The target is a bacterial N-acetyltransferase domain-containing protein: MTGGRRVARAEAQHVPAIVGLLADDHLGSGRERAGDDPAYASAFERIDADPHQLLVVVLDPDDEVVGTLQLSFIAGLSRGGALRSQIESVRVASSQRGSGLGTTLFEWAIEYSRSHGAALVQLTTDKSRPEAKAFYERLGFVASHEGMKLAL

The starting design is a 92-residue minibinder: MEEDLLEFDDGTAYVIYRGPEADELAEEIFRRGPEEAERLARARAEARRRGPDIRYVIILVPGPDGDRRRVEVEIERDPDSGRRRVRVRFER

Predicted starting complex, target first:
Amino acid sequence: MTGGRRVARAEAQHVPAIVGLLADDHLGSGRERAGDDPAYASAFERIDADPHQLLVVVLDPDDEVVGTLQLSFIAGLSRGGALRSQIESVRVASSQRGSGLGTTLFEWAIEYSRSHGAALVQLTTDKSRPEAKAFYERLGFVASHEGMKLAL
Amino acid sequence: MEEDLLEFDDGTAYVIYRGPEADELAEEIFRRGPEEAERLARARAEARRRGPDIRYVIILVPGPDGDRRRVEVEIERDPDSGRRRVRVRFER
Repeated sequence: MTGGRRVARAEAQHVPAIVGLLADDHLGSGRERAGDDPAYASAFERIDADPHQLLVVVLDPDDEVVGTLQLSFIAGLSRGGALRSQIESVRVASSQRGSGLGTTLFEWAIEYSRSHGAALVQLTTDKSRPEAKAFYERLGFVASHEGMKLAL
Repeated sequence: MEEDLLEFDDGTAYVIYRGPEADELAEEIFRRGPEEAERLARARAEARRRGPDIRYVIILVPGPDGDRRRVEVEIERDPDSGRRRVRVRFER
């Protein structure tokens, strides 16, 4: 079921499908606008222009977007100047449930991060989803810190 | 054995194996060392008759304490000779 997929850097034409995946999440469905809203095109241009950001899509053999993930590479002085990456906005199309694509996409992101110099990969997850925490722990993540958010 | 192939637009292809057959293969690789990892990666790349050039093979196994372990095989072409070089890492 899962062969023939590829990960590609997102292009402007993919943005409506990516937004569709973001809105399809039962936690996020009320937060997204229509996928052709100019705000998303503007956000994509900022991401695409930033060499420390990588937004990818997963394409099936018919070139349909079936997944997405965003990596941010973060420089810092701590830990001997170690580079770290952050995984955000991971979505897999409901049509791919049970295919293992989620695990595969995270493993790709981890290896991509390491091969591009990151010594640490981080993410945050919603505390209301304990099964998500277990999933990340099986991938090797450790819940060692608190995520703090302040709405502005 | 579950196998996913992900190709990235820079020409890198990732082959990810998991499941009970991948566990058996990983044990053989751990026993025989990097030469077996190289043969596995080359054989998988050759078995794909018109596929992308495979640069990474990642085998996912449960570790002894429940953590995941990874065997990574990186294959790259030496630009001077055109021959493939293999690096193997045993990761947690």

The site on the target includes an N-terminal strand, Arg5 to Arg9, and a helix bearing Thr104, Glu107, Trp108, Glu111 and Tyr112, with Leu54 and Val56 nearby. All mutations are in the binder, and the parent sequence is the best design at that point. Every structure and outcome here is computed, with none measured in an experiment.

## Variant 1

What happens when R44A and R48L replace two arginines in the binder's second helix?

Prediction: The variant is predicted to bind far better and becomes the parent sequence. The starting design cannot be placed reliably on the target, whereas this one can, with Ala44 grazing target Met1 and Leu48 grazing target Gly4. Removing long, positive side chains may let the target's N-terminus approach, though neither mutation is tested alone.

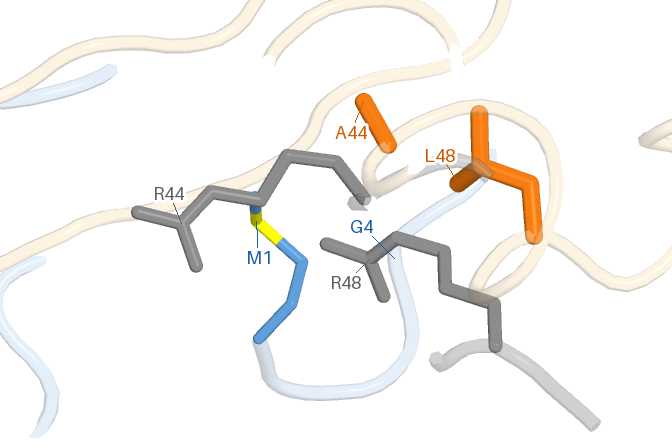
R44A and R48L near target Met1 and Gly4, with the old binder laid onto the new pose, old side chains gray, new ones orange and target residues blue. Each close-up shows one of several predicted models, with close polar atoms joined by dashes; the text goes by what most predictions agree on, which may be fewer bonds.

## Variant 2

How does the binder respond to the positive charges of L5K, G51R and Y56R?

Prediction: It comes out ahead, and all three mutations are carried forward. In the first strand, Lys5 gives up leucine's packing against target Met1 and Gly4 but keeps the backbone hydrogen bond to target Arg5. Positions 51 and 56 make no lasting contact before or after. Elsewhere, binder Phe8 gains packing against target Leu54 and Val56, and binder Arg18 forms a salt bridge with target Glu107, which may outweigh the packing lost.

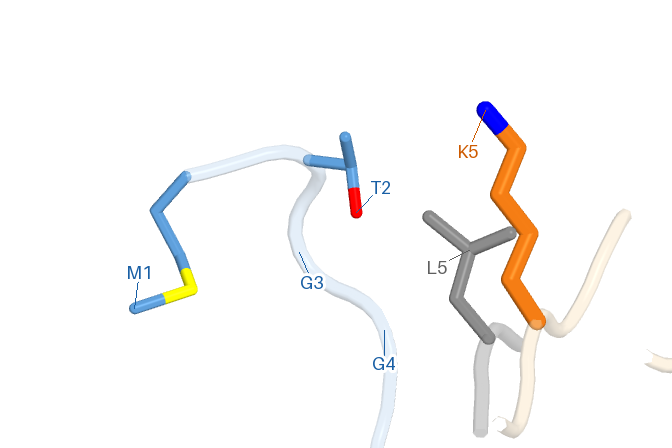
L5K beside target Met1 to Gly4.

## Variant 3

What do K5I and G33S do together?

Prediction: They are expected to reduce affinity, so the parent sequence stays. Ile5 keeps the backbone bond to target Arg5 and rests against target Gly4, while loop position 33 stays out of contact. Binder Glu72 loses its salt bridge to target Arg114, but the contacts offer no clear cause.

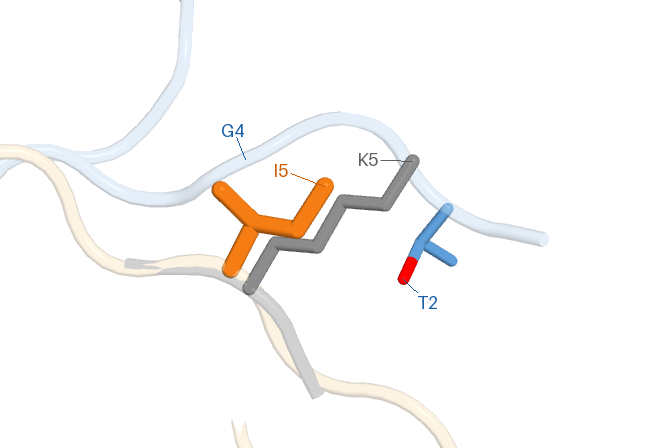
K5I near target Thr2 and Gly4.

## Variant 4

What follows from swapping two acidic residues through E7I and D10S?

Prediction: The variant underperforms by a wide margin in silico and is set aside. Binder Glu7 makes backbone hydrogen bonds with target Arg5 and Val7, while Ile7 holds only the latter. In the following loop, Ser10 loses aspartate's light contact with target Tyr112 and His116. Binder Lys5 also loses its backbone bond, suggesting that the pairing between the binder and target strands frays.

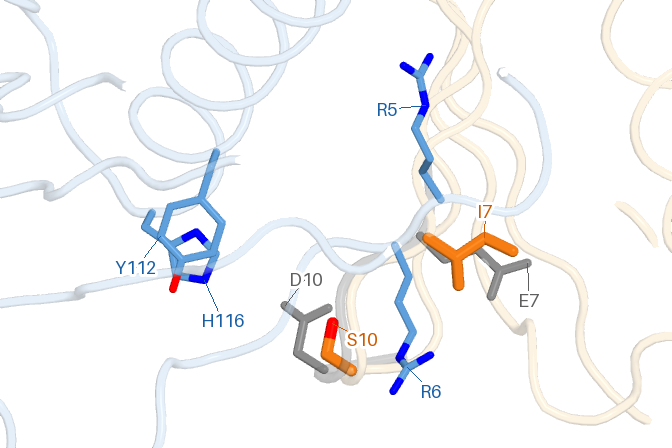
E7I and D10S with target Arg5, Arg6, Tyr112 and His116.

## Variant 5

How does the combination K5Y, Y14V and E72T fare?

Prediction: It is predicted to bind far worse and is not kept. In the parent sequence, Lys5 pairs with target Arg5, Tyr14 lies against target Trp108 and Glu111, and Glu72 bridges to target Arg114. The variant has no dependable placement. Losing the aromatic ring at position 14 may contribute, but its effect is not isolated.

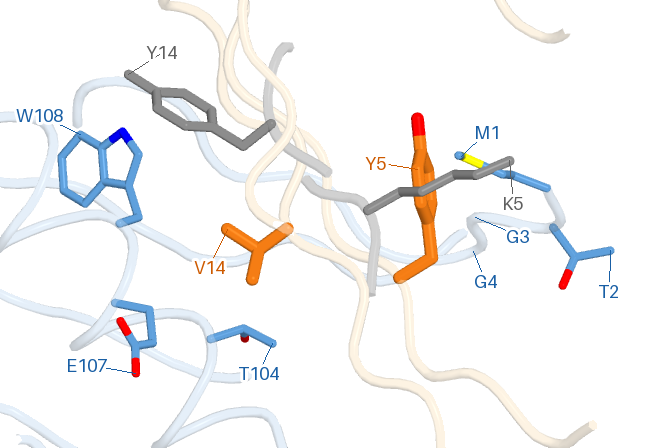
K5Y and Y14V with the target's N-terminus, Thr104, Glu107 and Trp108.

## Variant 6

What comes of L6F in the first strand and R18L in the second?

Prediction: The pair is expected to reduce affinity sharply and is dropped. Phe6 keeps leucine's contacts with target Val7 and Trp108 and adds target Arg5, Leu101 and Thr104. Leu18 rests on target Thr104, losing arginine's hydrogen bond there and its salt bridge to target Glu107. Binder positions 5, 7 and 9 also lose backbone bonds. The extra packing apparently cannot replace these polar interactions.

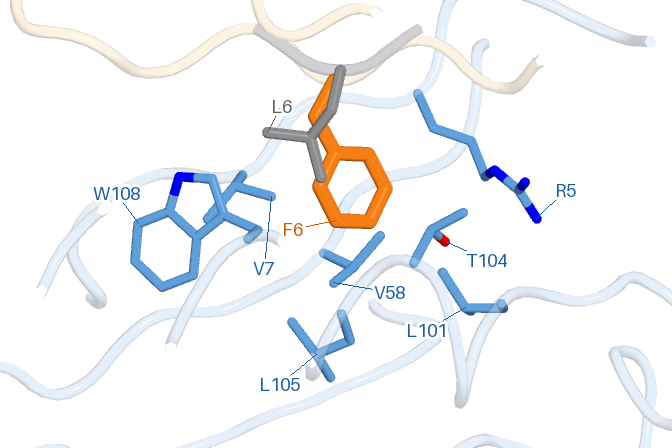
L6F among target Arg5, Val7, Leu101, Thr104 and Trp108.

## Variant 7

What does the charge reversal R18E do on its own?

Prediction: It greatly diminishes modelled binding, and Arg18 is retained. Arginine reaches target Thr104 and Glu107, whereas the glutamate variant finds no convincing position on the target. A negative side chain facing target Glu107 probably turns attraction into repulsion.

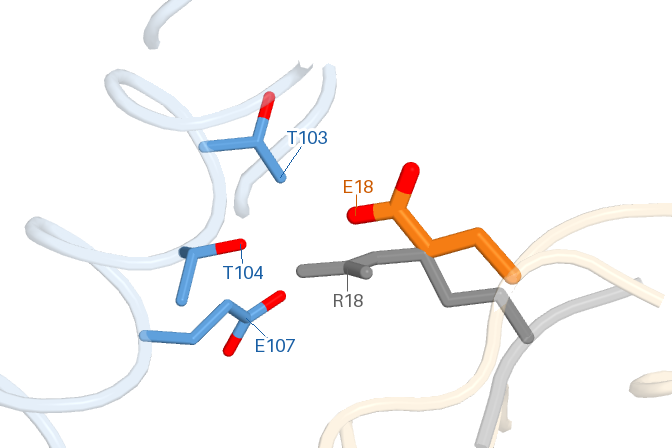
R18E near target Thr103, Thr104 and Glu107.

## Variant 8

Where do D9S, Y14F and I58K leave the design?

Prediction: It comes out behind, leaving the parent sequence in place. Binder Asp9 hydrogen-bonds to the backbone of target Val7 and Arg9 and contacts target Ala8, but Ser9 only brushes Val7. Phe14 adds contact with target Glu107, and Lys58 trades packing against target Glu111 for a salt bridge. The binder shifts and its Phe8 leaves target Ala8, Leu54 and Val56, losses that seem to exceed the gains along the helix.

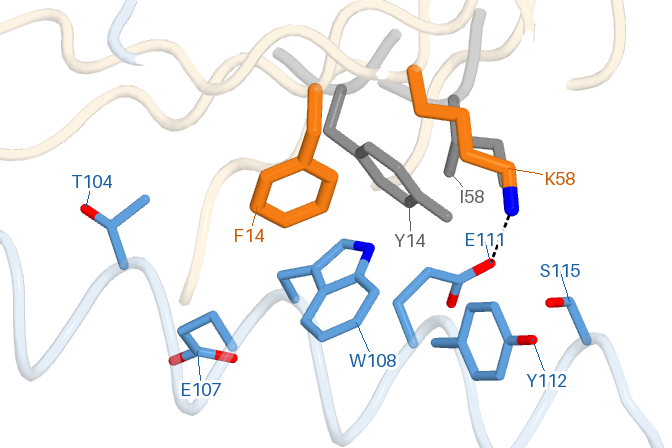
Y14F and I58K with target Glu107, Trp108, Glu111 and their neighbors.

## Variant 9

What is the effect of D10G, in the loop after the first strand?

Prediction: The variant is predicted to bind much worse, so Asp10 stays. Aspartate only skims target Tyr112 and His116, and glycine makes no lasting contact. Yet binder Lys5 and Glu7 lose their backbone bonds to target Arg5, and binder Phe8 loses target Leu54. Aspartate may help shape the loop, with flexible glycine unsettling the adjoining strand.

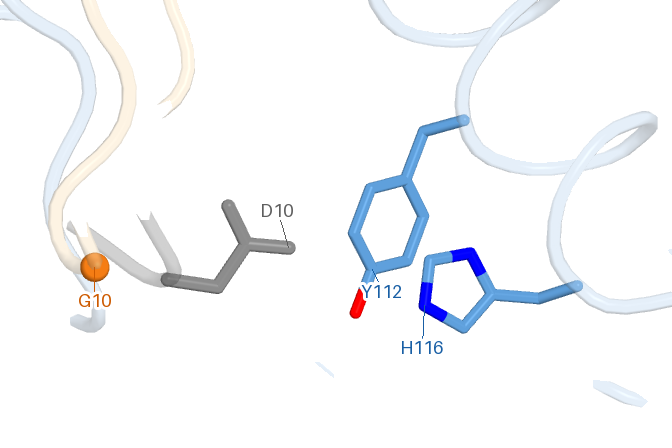
D10G near target Tyr112 and His116.

## Variant 10

How does the same loop respond to D9W?

Prediction: This variant falls far behind and is discarded. Trp9 spreads over target Val7, Ala8, Arg9, Leu54 and Val56 but lacks aspartate's hydrogen bonds. The binder moves, and its Phe8 loses target Ala8, Leu54 and Val56. Tryptophan appears to compete with its own neighbor for a surface that is already covered.

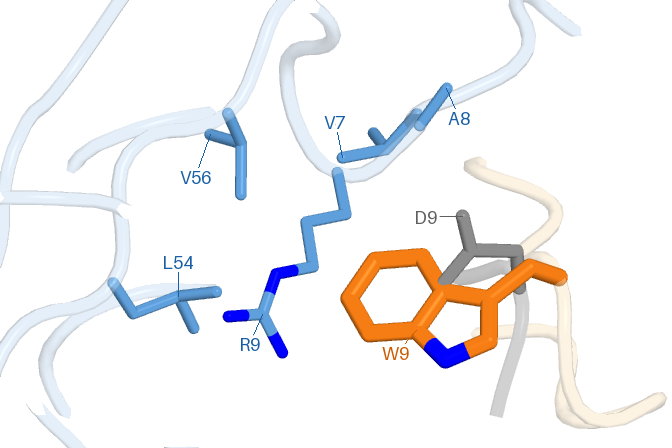
D9W with target Val7, Ala8, Arg9, Leu54 and Val56.

## Variant 11

What if F8V and I58N are made together?

Prediction: A large drop in affinity is expected, and neither mutation is kept. In the parent sequence, Phe8 sits among target Val7, Ala8, Leu54, Val56, Trp108 and Tyr112, while Ile58 lies against target Glu111. The variant cannot be positioned with confidence. Valine is probably too small for that hydrophobic patch, though polar Asn58 may also contribute.

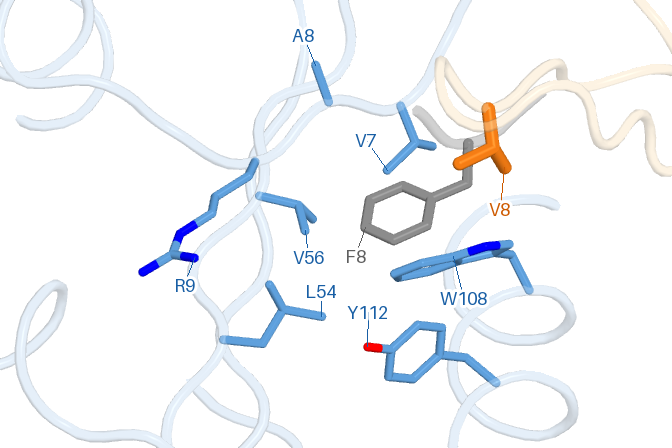
F8V among target Val7, Leu54, Val56, Trp108 and Tyr112.

## Variant 12

What does D67R do in the binder's fourth strand?

Prediction: It is predicted to boost binding and joins the parent sequence. Neither residue steadily touches the target. Binder Glu72 loses both its salt bridge with target Arg114 and its closeness to the like-charged target Glu111. These contacts do not explain the gain, although a more positive binder might suit the target helix's glutamates.

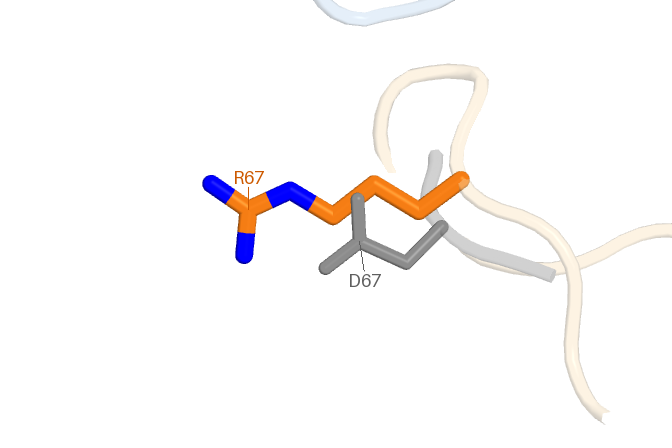
D67R, with no target residue close enough to be drawn.

## Variant 13

How do Y14F and R18I, both in the second strand, affect the design?

Prediction: The variant heavily underperforms in silico and is not adopted. Phe14 preserves tyrosine's packing against target Trp108 and Glu111. Ile18 scarcely reaches target Thr104 and loses arginine's hydrogen bond and salt bridge, while the backbone bonds to target Arg5 also disappear. Position 18 is the likelier cause, in line with the other replacements there.

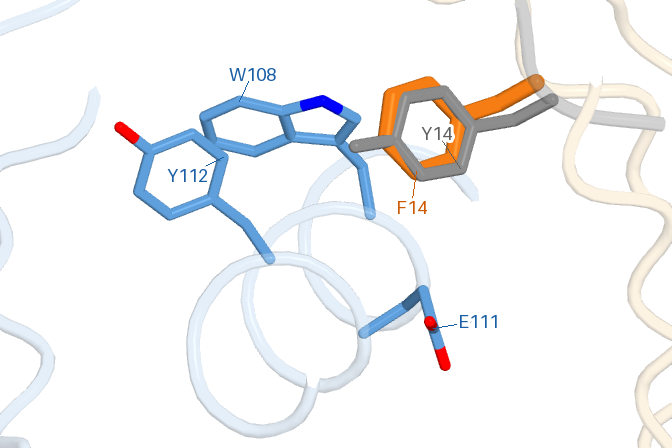
Y14F beside target Trp108, Glu111 and Tyr112.

## Variant 14

What results from D9E, D53Y and R85D?

Prediction: Computed binding is far worse, and the parent sequence stands. Positions 53 and 85 remain off the interface. Glu9 still contacts target Ala8 but loses aspartate's hydrogen bonds and approaches the negative target Glu11. Binder Phe8 again leaves target Ala8, Leu54 and Val56. Even a slightly longer acid may fit poorly here, though the other mutations could share responsibility.

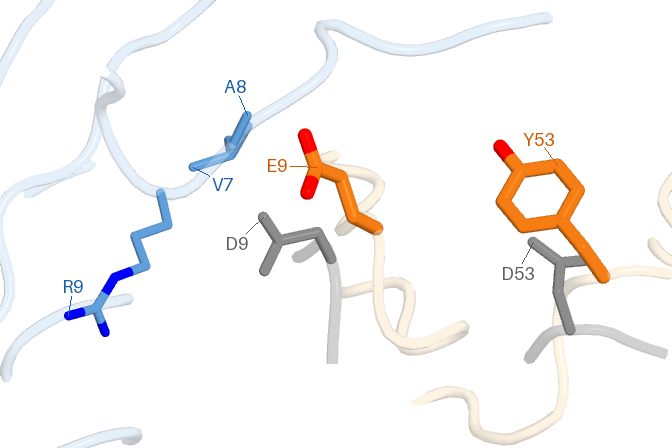
D9E and D53Y, shown with target Val7, Ala8 and Arg9.

## Variant 15

How does the binder fare with E7V, D9A and L60V?

Prediction: It comes out far behind, and the mutations are dropped. In the parent sequence, Glu7 and Asp9 pair with the target strand and Leu60 contacts target Glu111. No reliable complex emerges for the variant, so disturbed strand pairing is plausible but cannot be separated from an effect at position 60.

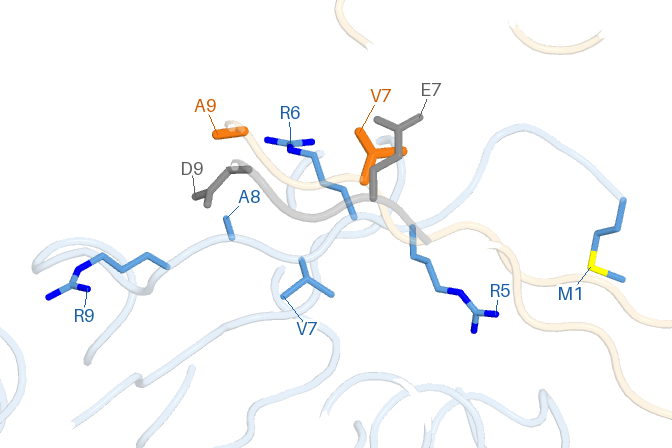
E7V and D9A with target Met1 and Arg5 to Arg9.

## What does this target want from a binder?

The best design overall, predicted to bind far better than the start, carries L5K, R44A, R48L, G51R, Y56R and D67R: MEEDKLEFDDGTAYVIYRGPEADELAEEIFRRGPEEAERLARAAAEALRRRPDIRRVIILVPGPDGRRRRVEVEIERDPDSGRRRVRVRFER

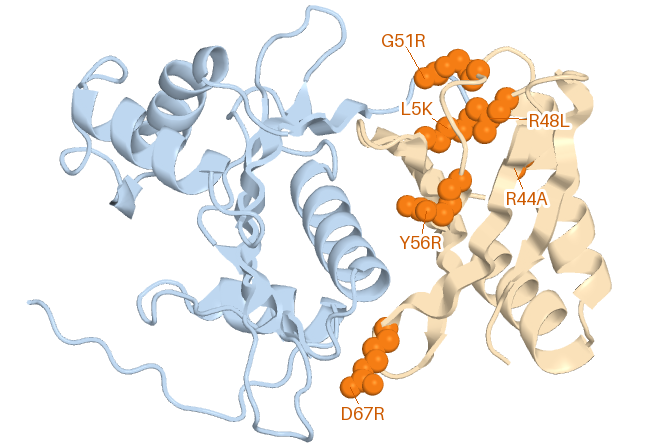
The final complex, with the target pale blue, the binder pale orange and side chains that differ from the start as orange spheres.

The predictions favor a binder that pairs its backbone with target Arg5 and Val7 through positions 5, 7 and 9, and sets a large hydrophobic side chain, Phe8, between the target's strands and helix. Aspartate is preferred at loop positions 9 and 10. Along the target helix, binder Leu6 and Tyr14 cover Trp108, binder Ile58 and Leu60 lie against Glu111, and binder Arg18, Arg68 and Arg70 form salt bridges with Glu107 or Glu111. Near the target's N-terminus, the uncharged binder pair Ala44 and Leu48 is favored over arginines.

The predictions argue against an acidic or aliphatic residue at position 18, a bulky one at 9, glycine at 10 and probably a small one at 8. Added hydrophobic contact does not improve predicted binding when strand pairing or the fit of Phe8 is lost along with it.